Student: Which surface does this 79-residue minibinder cover on its target, a MaoC-like domain-containing protein from Pseudomonadota?

Target: MSNRSLDDLNPGDVFKSYGRTVTETDIVLFTSLAGLKLPIFINEEFAKKHTSFGGRICPGLLTATIAAGMMEEILGPATIAALELTDFKFTVPVRPGDTLRAEITIEGKKNLSDGKRGIMHGRVRLYNQRAEQVFEFSEKLMMRRGRVDDLV

Starting binder: MSISEVRKLLKEALKPEAKYASVKIAFDNASKAKTKEELKDALRKAKFLAENFVGQFGITDESADRFIKIYDELIEKLN

Here is the predicted structure of the unmutated complex.
Amino acid sequence: MSNRSLDDLNPGDVFKSYGRTVTETDIVLFTSLAGLKLPIFINEEFAKKHTSFGGRICPGLLTATIAAGMMEEILGPATIAALELTDFKFTVPVRPGDTLRAEITIEGKKNLSDGKRGIMHGRVRLYNQRAEQVFEFSEKLMMRRGRVDDLV
Amino acid sequence: MSISEVRKLLKEALKPEAKYASVKIAFDNASKAKTKEELKDALRKAKFLAENFVGQFGITDESADRFIKIYDELIEKLN
């Protein structure tokens, strides 16, 4: 994990995540955990018959959850809390076997009066192995300032 | 109408939205169809996306109705 604090982030900075392949196991575990039962998520024959996806697709919220894991590697040690995740745009379907990679653009930050914390505003975009954007959203995180010396 | 003529009509009708995944998928599947029945199937699948995925893949409330109408008209032209 990176040891970046809010002080190391500047508007216009872009950070890139590791790549992560989405698997059928991911979809089965997530749909079971979340109680998702739409046929496009759990019924391979339905998805093949009625859609051109070729089978079940990754639920949009699973893609967002994977994105959160990618952001943890970039920003996690200094992150206190996610304040807002907004403006979700699902632009290309995600299938088992797709490899996703994220980029975050830092759009701004605001220091709190305590001198120890601030709010980061950024835009996150996810791409597949064909460089197609599959998902994007805005993120506001409460973050620590200064040097992150603790665990991670 | 022929497969070739219907594919041309499809591309002309949806050209403004050609950048969106829903339309790219429709174009790709239509280009692979070798029979009228295969092209009808590709169009039915494109229609399913427009009916069920409003808000995703470049489909909006406004565009969804227009896409469905186009797909239905093109399916009819293959009969």

Tutor: It covers target helix residues I40, F46 and H50, the adjoining loop T51, S52 and F53, and a second loop from F90 to P93. Both chains have an F53, so watch which is meant. All structures and binding outcomes here are computed, not measured. Each mutant is compared with the working design, the best so far.

Student: Briefly, what does F53M do to binding?

Tutor: It greatly impairs predicted binding. The binder's F53, in a loop, rests against target I40, F53 and I57. With methionine, no reliable bound arrangement emerges, suggesting that a flexible chain cannot replace the ring's broad face.

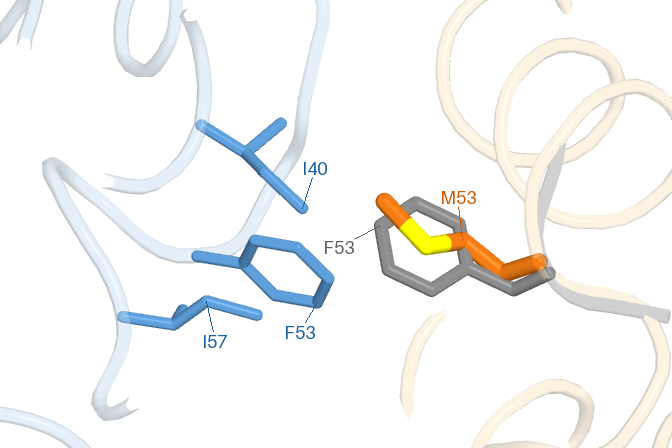
F53M is overlaid on the earlier pose, with the old side chain gray, the new one orange, and target I40, F53 and I57 blue. These views use one predicted model apiece and draw its polar contacts as dashes; some don't hold up in repeat predictions, and the text doesn't count them.

Student: Does F53L weaken binding?

Tutor: Yes, severely, in the prediction. Leucine is also hydrophobic, yet the binder again has no dependable placement. The patch around target I40 and F53 probably needs the size or flatness of phenylalanine, which stays.

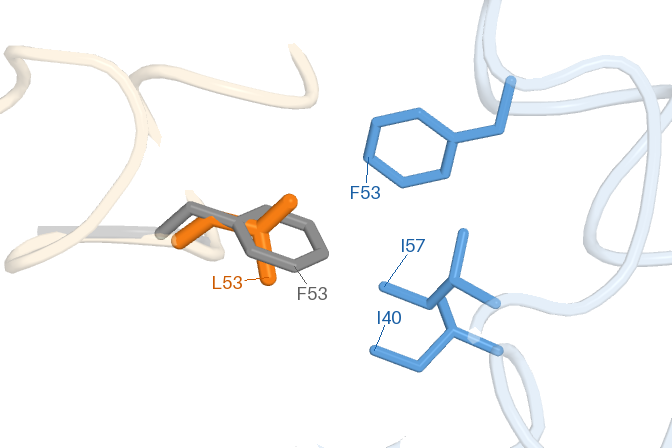
F53L is overlaid on the earlier pose beside target I40, F53 and I57.

Student: Does L49N make this a better or a worse binder?

Tutor: A better one, as modelled. In binder helix 3, L49 lies against target F53. Asparagine keeps that contact and adds a hydrogen bond to target S52, so a small amide seems to suit this partly polar loop. Elsewhere, binder I25 reaches target S52, binder N29 shifts its hydrogen bond to that serine's backbone, and binder K45 bonds to the backbone of target K48. L49N enters the working design.

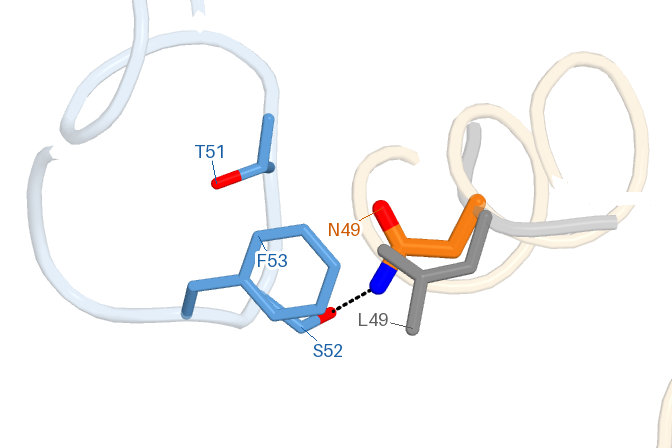
L49N is shown with target T51, S52 and F53.

Student: What is the consequence of I25Q/Q56L/F57L for binding?

Tutor: Decline, predicted to be steep, with no convincing complex. Beforehand, I25 in binder helix 2 touches target S52, F53 and P93, while binder loop residue Q56 grazes target F90. Its neighbor F57 covers target F53 and F90 through P93. Losing that ring is a plausible cause, but the three changes cannot be separated.

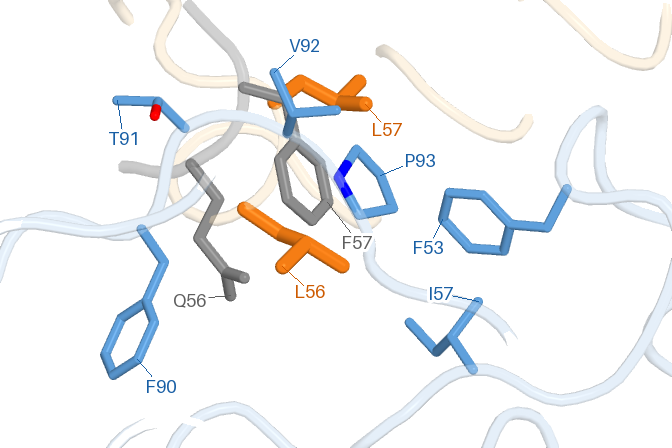
F57L and Q56L are shown with target F53, I57 and F90 through P93.

Student: In what direction, if any, would A21S/A46P/F48P move binding?

Tutor: Sharply downward in the model, leaving the binder's placement uncertain. Binder A21 normally touches target V92, the backbone of binder A46 bonds to target S52, and binder F48 meets target F46, H50 and T51. Two prolines probably disrupt helix 3, though the polar serine may also contribute.

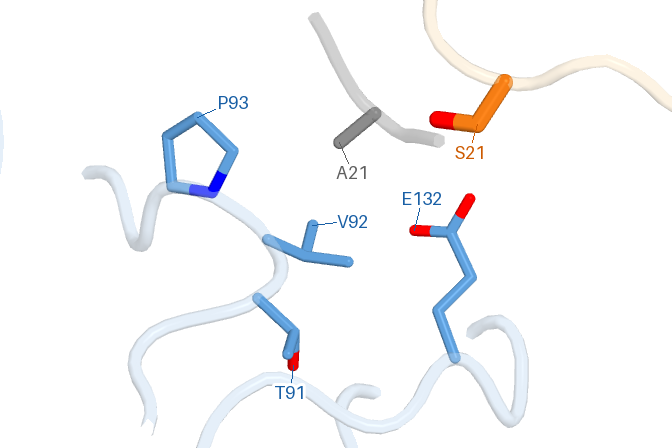
A21S is overlaid on the earlier pose near target T91, V92, P93 and E132.

Student: Should I expect S22A to leave binding intact, or alter it?

Tutor: Expect it to stay about intact. Neither serine nor alanine at this position in binder helix 2 makes lasting contact with the target. The working design keeps S22.

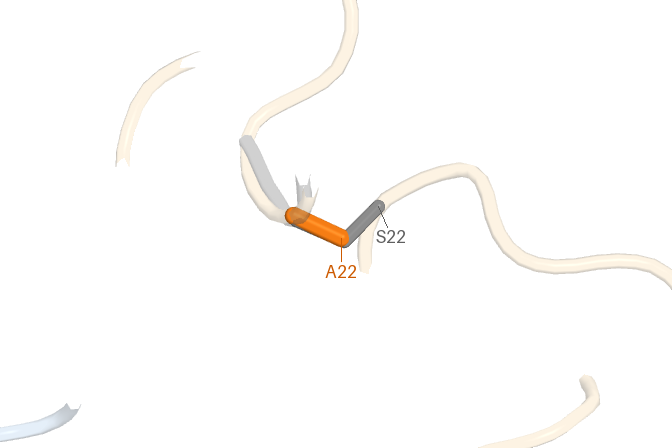
S22A is shown with no target residue close enough to draw.

Student: Briefly, F48L/N49Q/F53R and binding?

Tutor: It is predicted to suffer badly, and no credible complex forms. The binder gives up its F48 ring against target F46, H50 and T51, lengthens the amide that bonds to target S52, and puts a charge where it meets nonpolar target I40 and F53. Any of these could hurt.

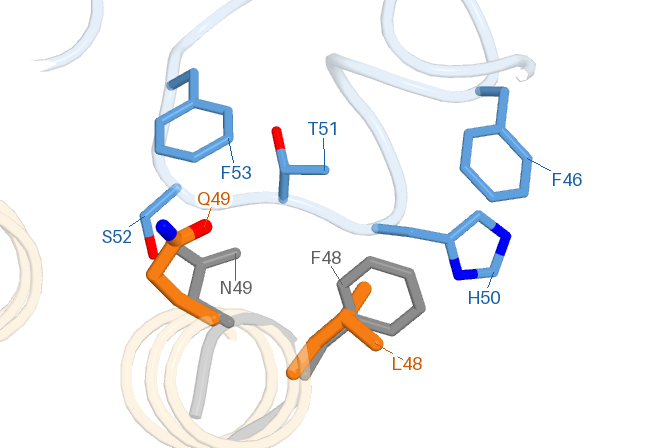
F48L and N49Q are overlaid on the earlier pose with target F46 and H50 through F53.

Student: Does Y71F weaken binding?

Tutor: No, predicted binding looks unaffected. This ring in binder helix 4 has no persistent target contact, with or without its hydroxyl. Y71 stays.

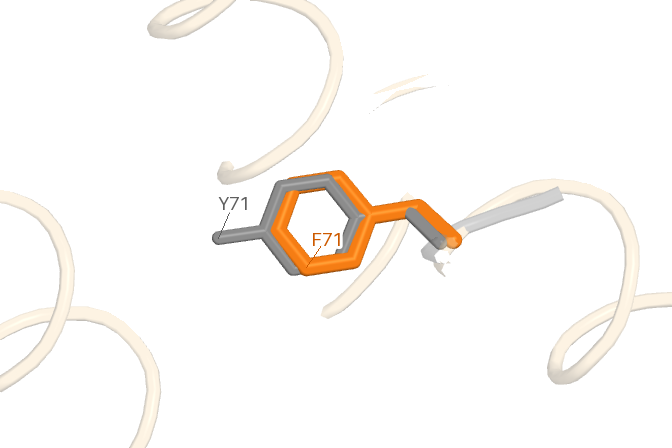
Y71F is shown with no target residue near enough to include.

Student: Is the binder better or worse with F57E?

Tutor: Far worse, by prediction, with no trustworthy docking position. Binder F57 spreads across target F53 and F90 through P93, and its backbone hydrogen bonds to that of target F90. Glutamate could in principle make the same backbone bond, but probably cannot hold the loop there with a charge in place of the ring.

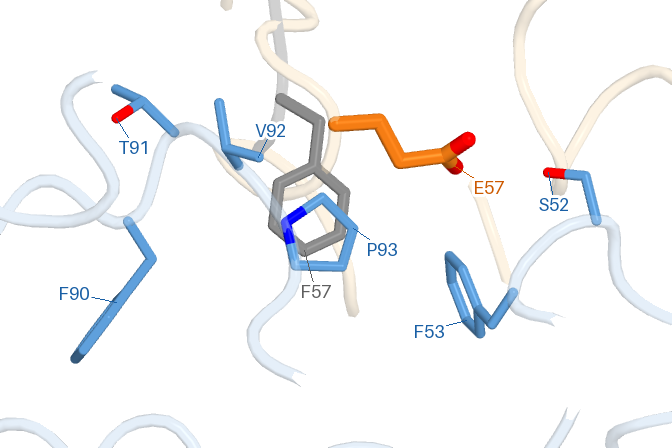
F57E is shown with target S52, F53 and F90 through P93.

Student: What verdict describes the effect of A42V on binding?

Tutor: Improvement, as computed. A42 in binder helix 3 only brushes target S52, and valine has no steady contact, so direct contacts do not explain it. Nearby, binder K45 trades packing against target S52 for a hydrogen bond from its own backbone. Binder N49 now leans on that serine and bonds to its backbone instead. Valine may subtly reseat the helix, and it is carried forward.

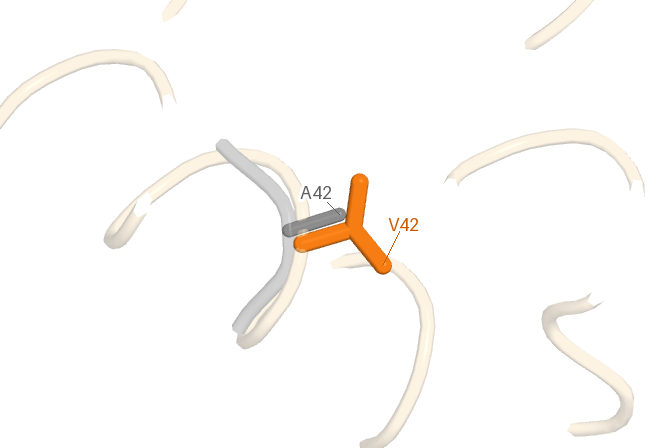
A42V is shown with no target residue within drawing range.

Student: Which way, if any, does A21L move binding?

Tutor: Far downward, the model says, with no clear bound position. A21 in binder helix 2 sits against target V92. Leucine is nonpolar too, so the likely problem is bulk where the chains approach closely.

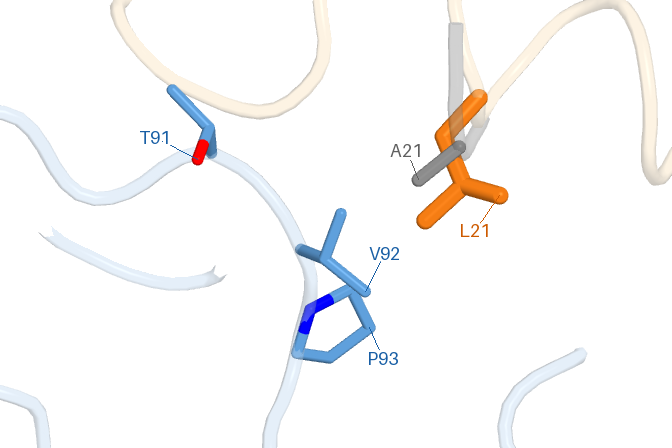
A21L is shown with target T91, V92 and P93.

Student: Should I expect F48W/G55A/F57W to preserve binding, or alter it?

Tutor: Expect it to get much worse. Binder W48 keeps the old contacts and adds target I40. Binder W57 gains target I57 but loses target F90, backbone bond included. Binder position 55 stays out of steady contact, while binder N49 gains a hydrogen bond to target S52 and stops packing against target S52 and F53. The larger rings may displace the binder, though losing glycine could also strain its loop.

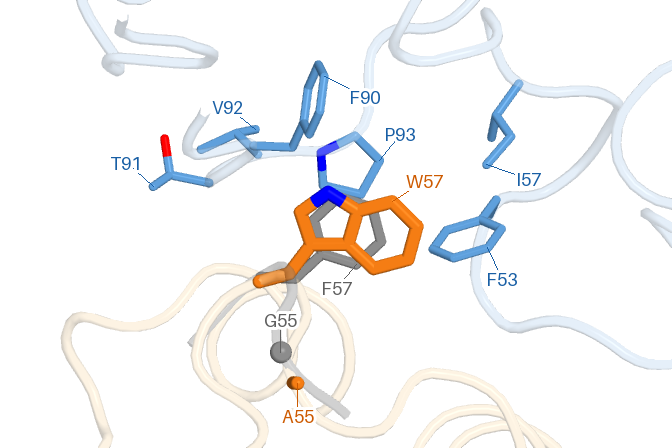
F57W and G55A are shown with target F53, I57 and F90 through P93.

Student: Briefly, what does S22A do to binding now that A42V is present?

Tutor: It has essentially no predicted effect. Binder position 22 still makes no regular target contact with either side chain, and serine remains.

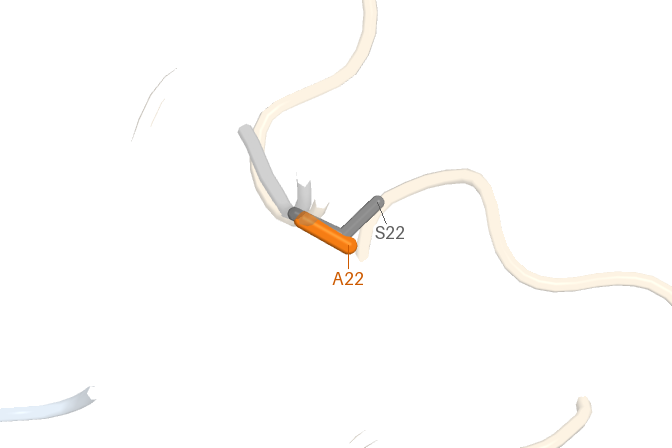
S22A is shown without target residues, none being close enough.

Student: Does P16E/I25M/D61E weaken binding?

Tutor: No, it strengthens predicted binding. Binder I25 at this point touches target S52 and P93, and methionine keeps both while also reaching target F53. Binder positions 16, in a loop, and 61, in helix 4, lack stable target contacts before and after. The longer, flexible methionine may bridge the two target loops better, but its effect is not isolated. All three changes join the working design.

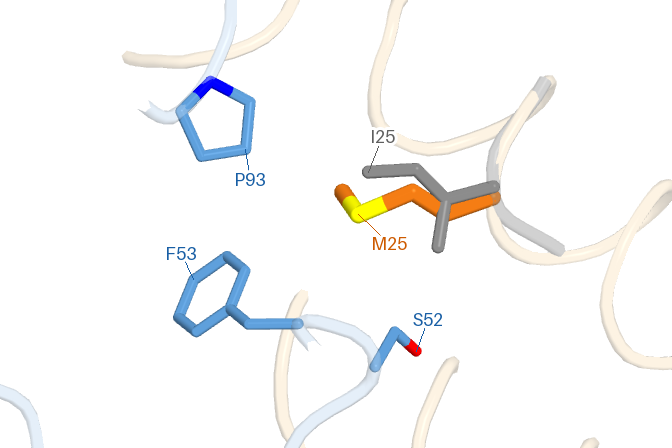
I25M is shown with target S52, F53 and P93.

Student: Would you judge the A46T mutant a better or a worse binder?

Tutor: A worse one, as modelled. Threonine in binder helix 3 keeps alanine's backbone hydrogen bond to target S52 and adds one from its side chain, yet binder M25 loses contact with that serine. The branched side chain may crowd the site at a cost the new bond cannot repay. A46 stays.

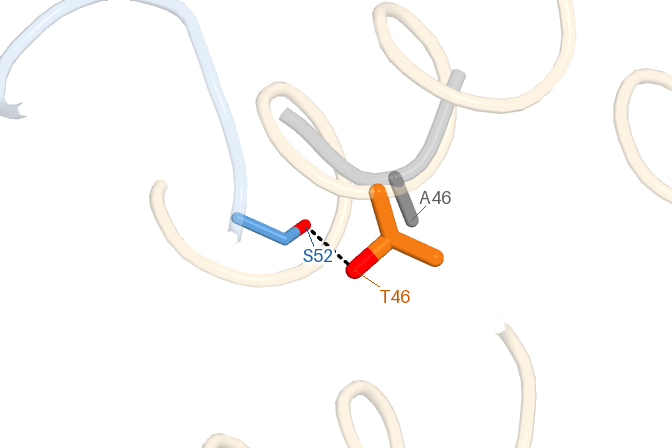
A46T is shown with target S52.

Student: What follows for binding from N29Q/F48Y/N49Y?

Tutor: Decline, and a large one in the prediction, which finds no reliable complex. N29 in binder helix 2 only skims target S52, and binder F48 lies against target F46, H50 and T51. Binder N49 bonds to the backbone of target S52 and touches target F53. A bulky tyrosine may not fit in its place, but this mutant alone cannot assign blame.

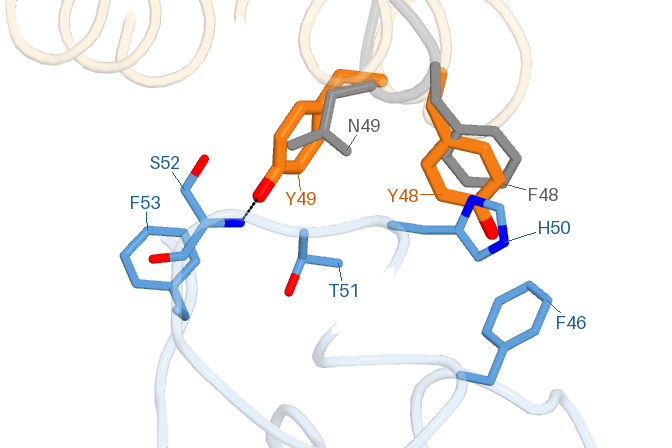
F48Y and N49Y are shown with target F46 and H50 through F53.

Student: In what direction, if any, does F48Y alone move binding?

Tutor: None to speak of; predicted binding stays put. Tyrosine keeps target H50 and T51 while losing target F46. This tolerance suggests that the preceding decline involves N29Q, N49Y or the combination. The working design keeps F48.

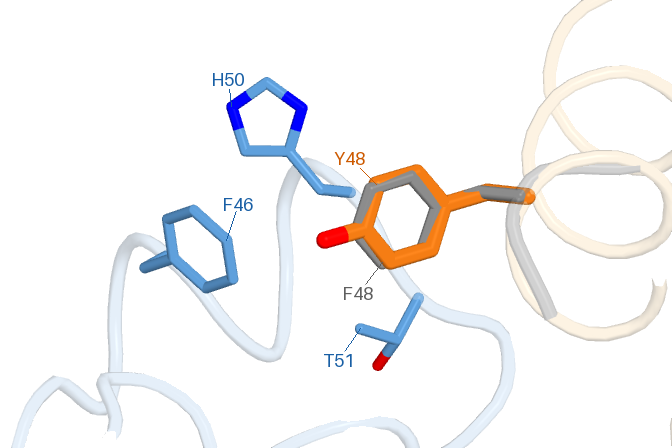
F48Y is shown with target F46, H50 and T51.

Student: Which design is best overall?

Tutor: The one carrying P16E/I25M/A42V/L49N/D61E: MSISEVRKLLKEALKEEAKYASVKMAFDNASKAKTKEELKDVLRKAKFNAENFVGQFGITEESADRFIKIYDELIEKLN

It is predicted to bind far better than the start. Its interface is modelled with confidence and includes a salt bridge from binder K24 to target E132.

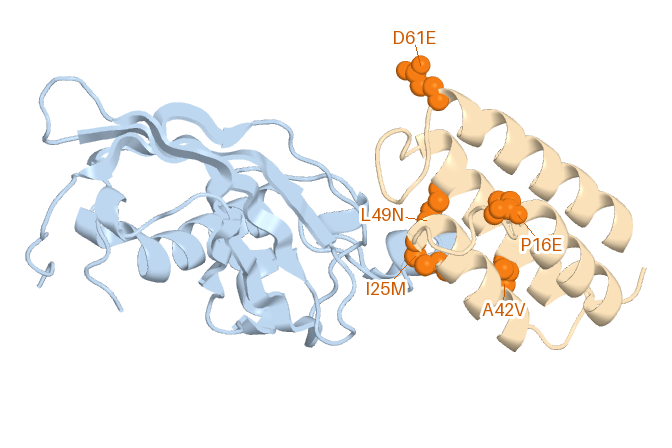
The final complex shows the target in pale blue and the binder in pale orange, with side chains that differ from the start as orange spheres.

Student: So what does this target want from a binder?

Tutor: The predictions favor phenylalanine at binder positions 53 and 57, the first against target I40 and F53, the second across target F90 through P93 with a backbone hydrogen bond. At binder position 48, either phenylalanine or tyrosine serves against target H50 and T51.

Around target S52, they favor a compact hydrogen-bonding asparagine at binder position 49 and a small alanine at 46. Binder position 21 likewise does better small, facing target V92. Valine at binder position 42 seems to help indirectly, and methionine at 25 looks suitable, though it appears only alongside other changes.

They argue against replacing the binder's F53 ring with an aliphatic chain, putting a negative charge at its position 57, or adding bulk at 21 or 46. Prolines in helix 3 and tryptophans at binder positions 48 and 57 also look risky, on the weaker evidence of combined changes.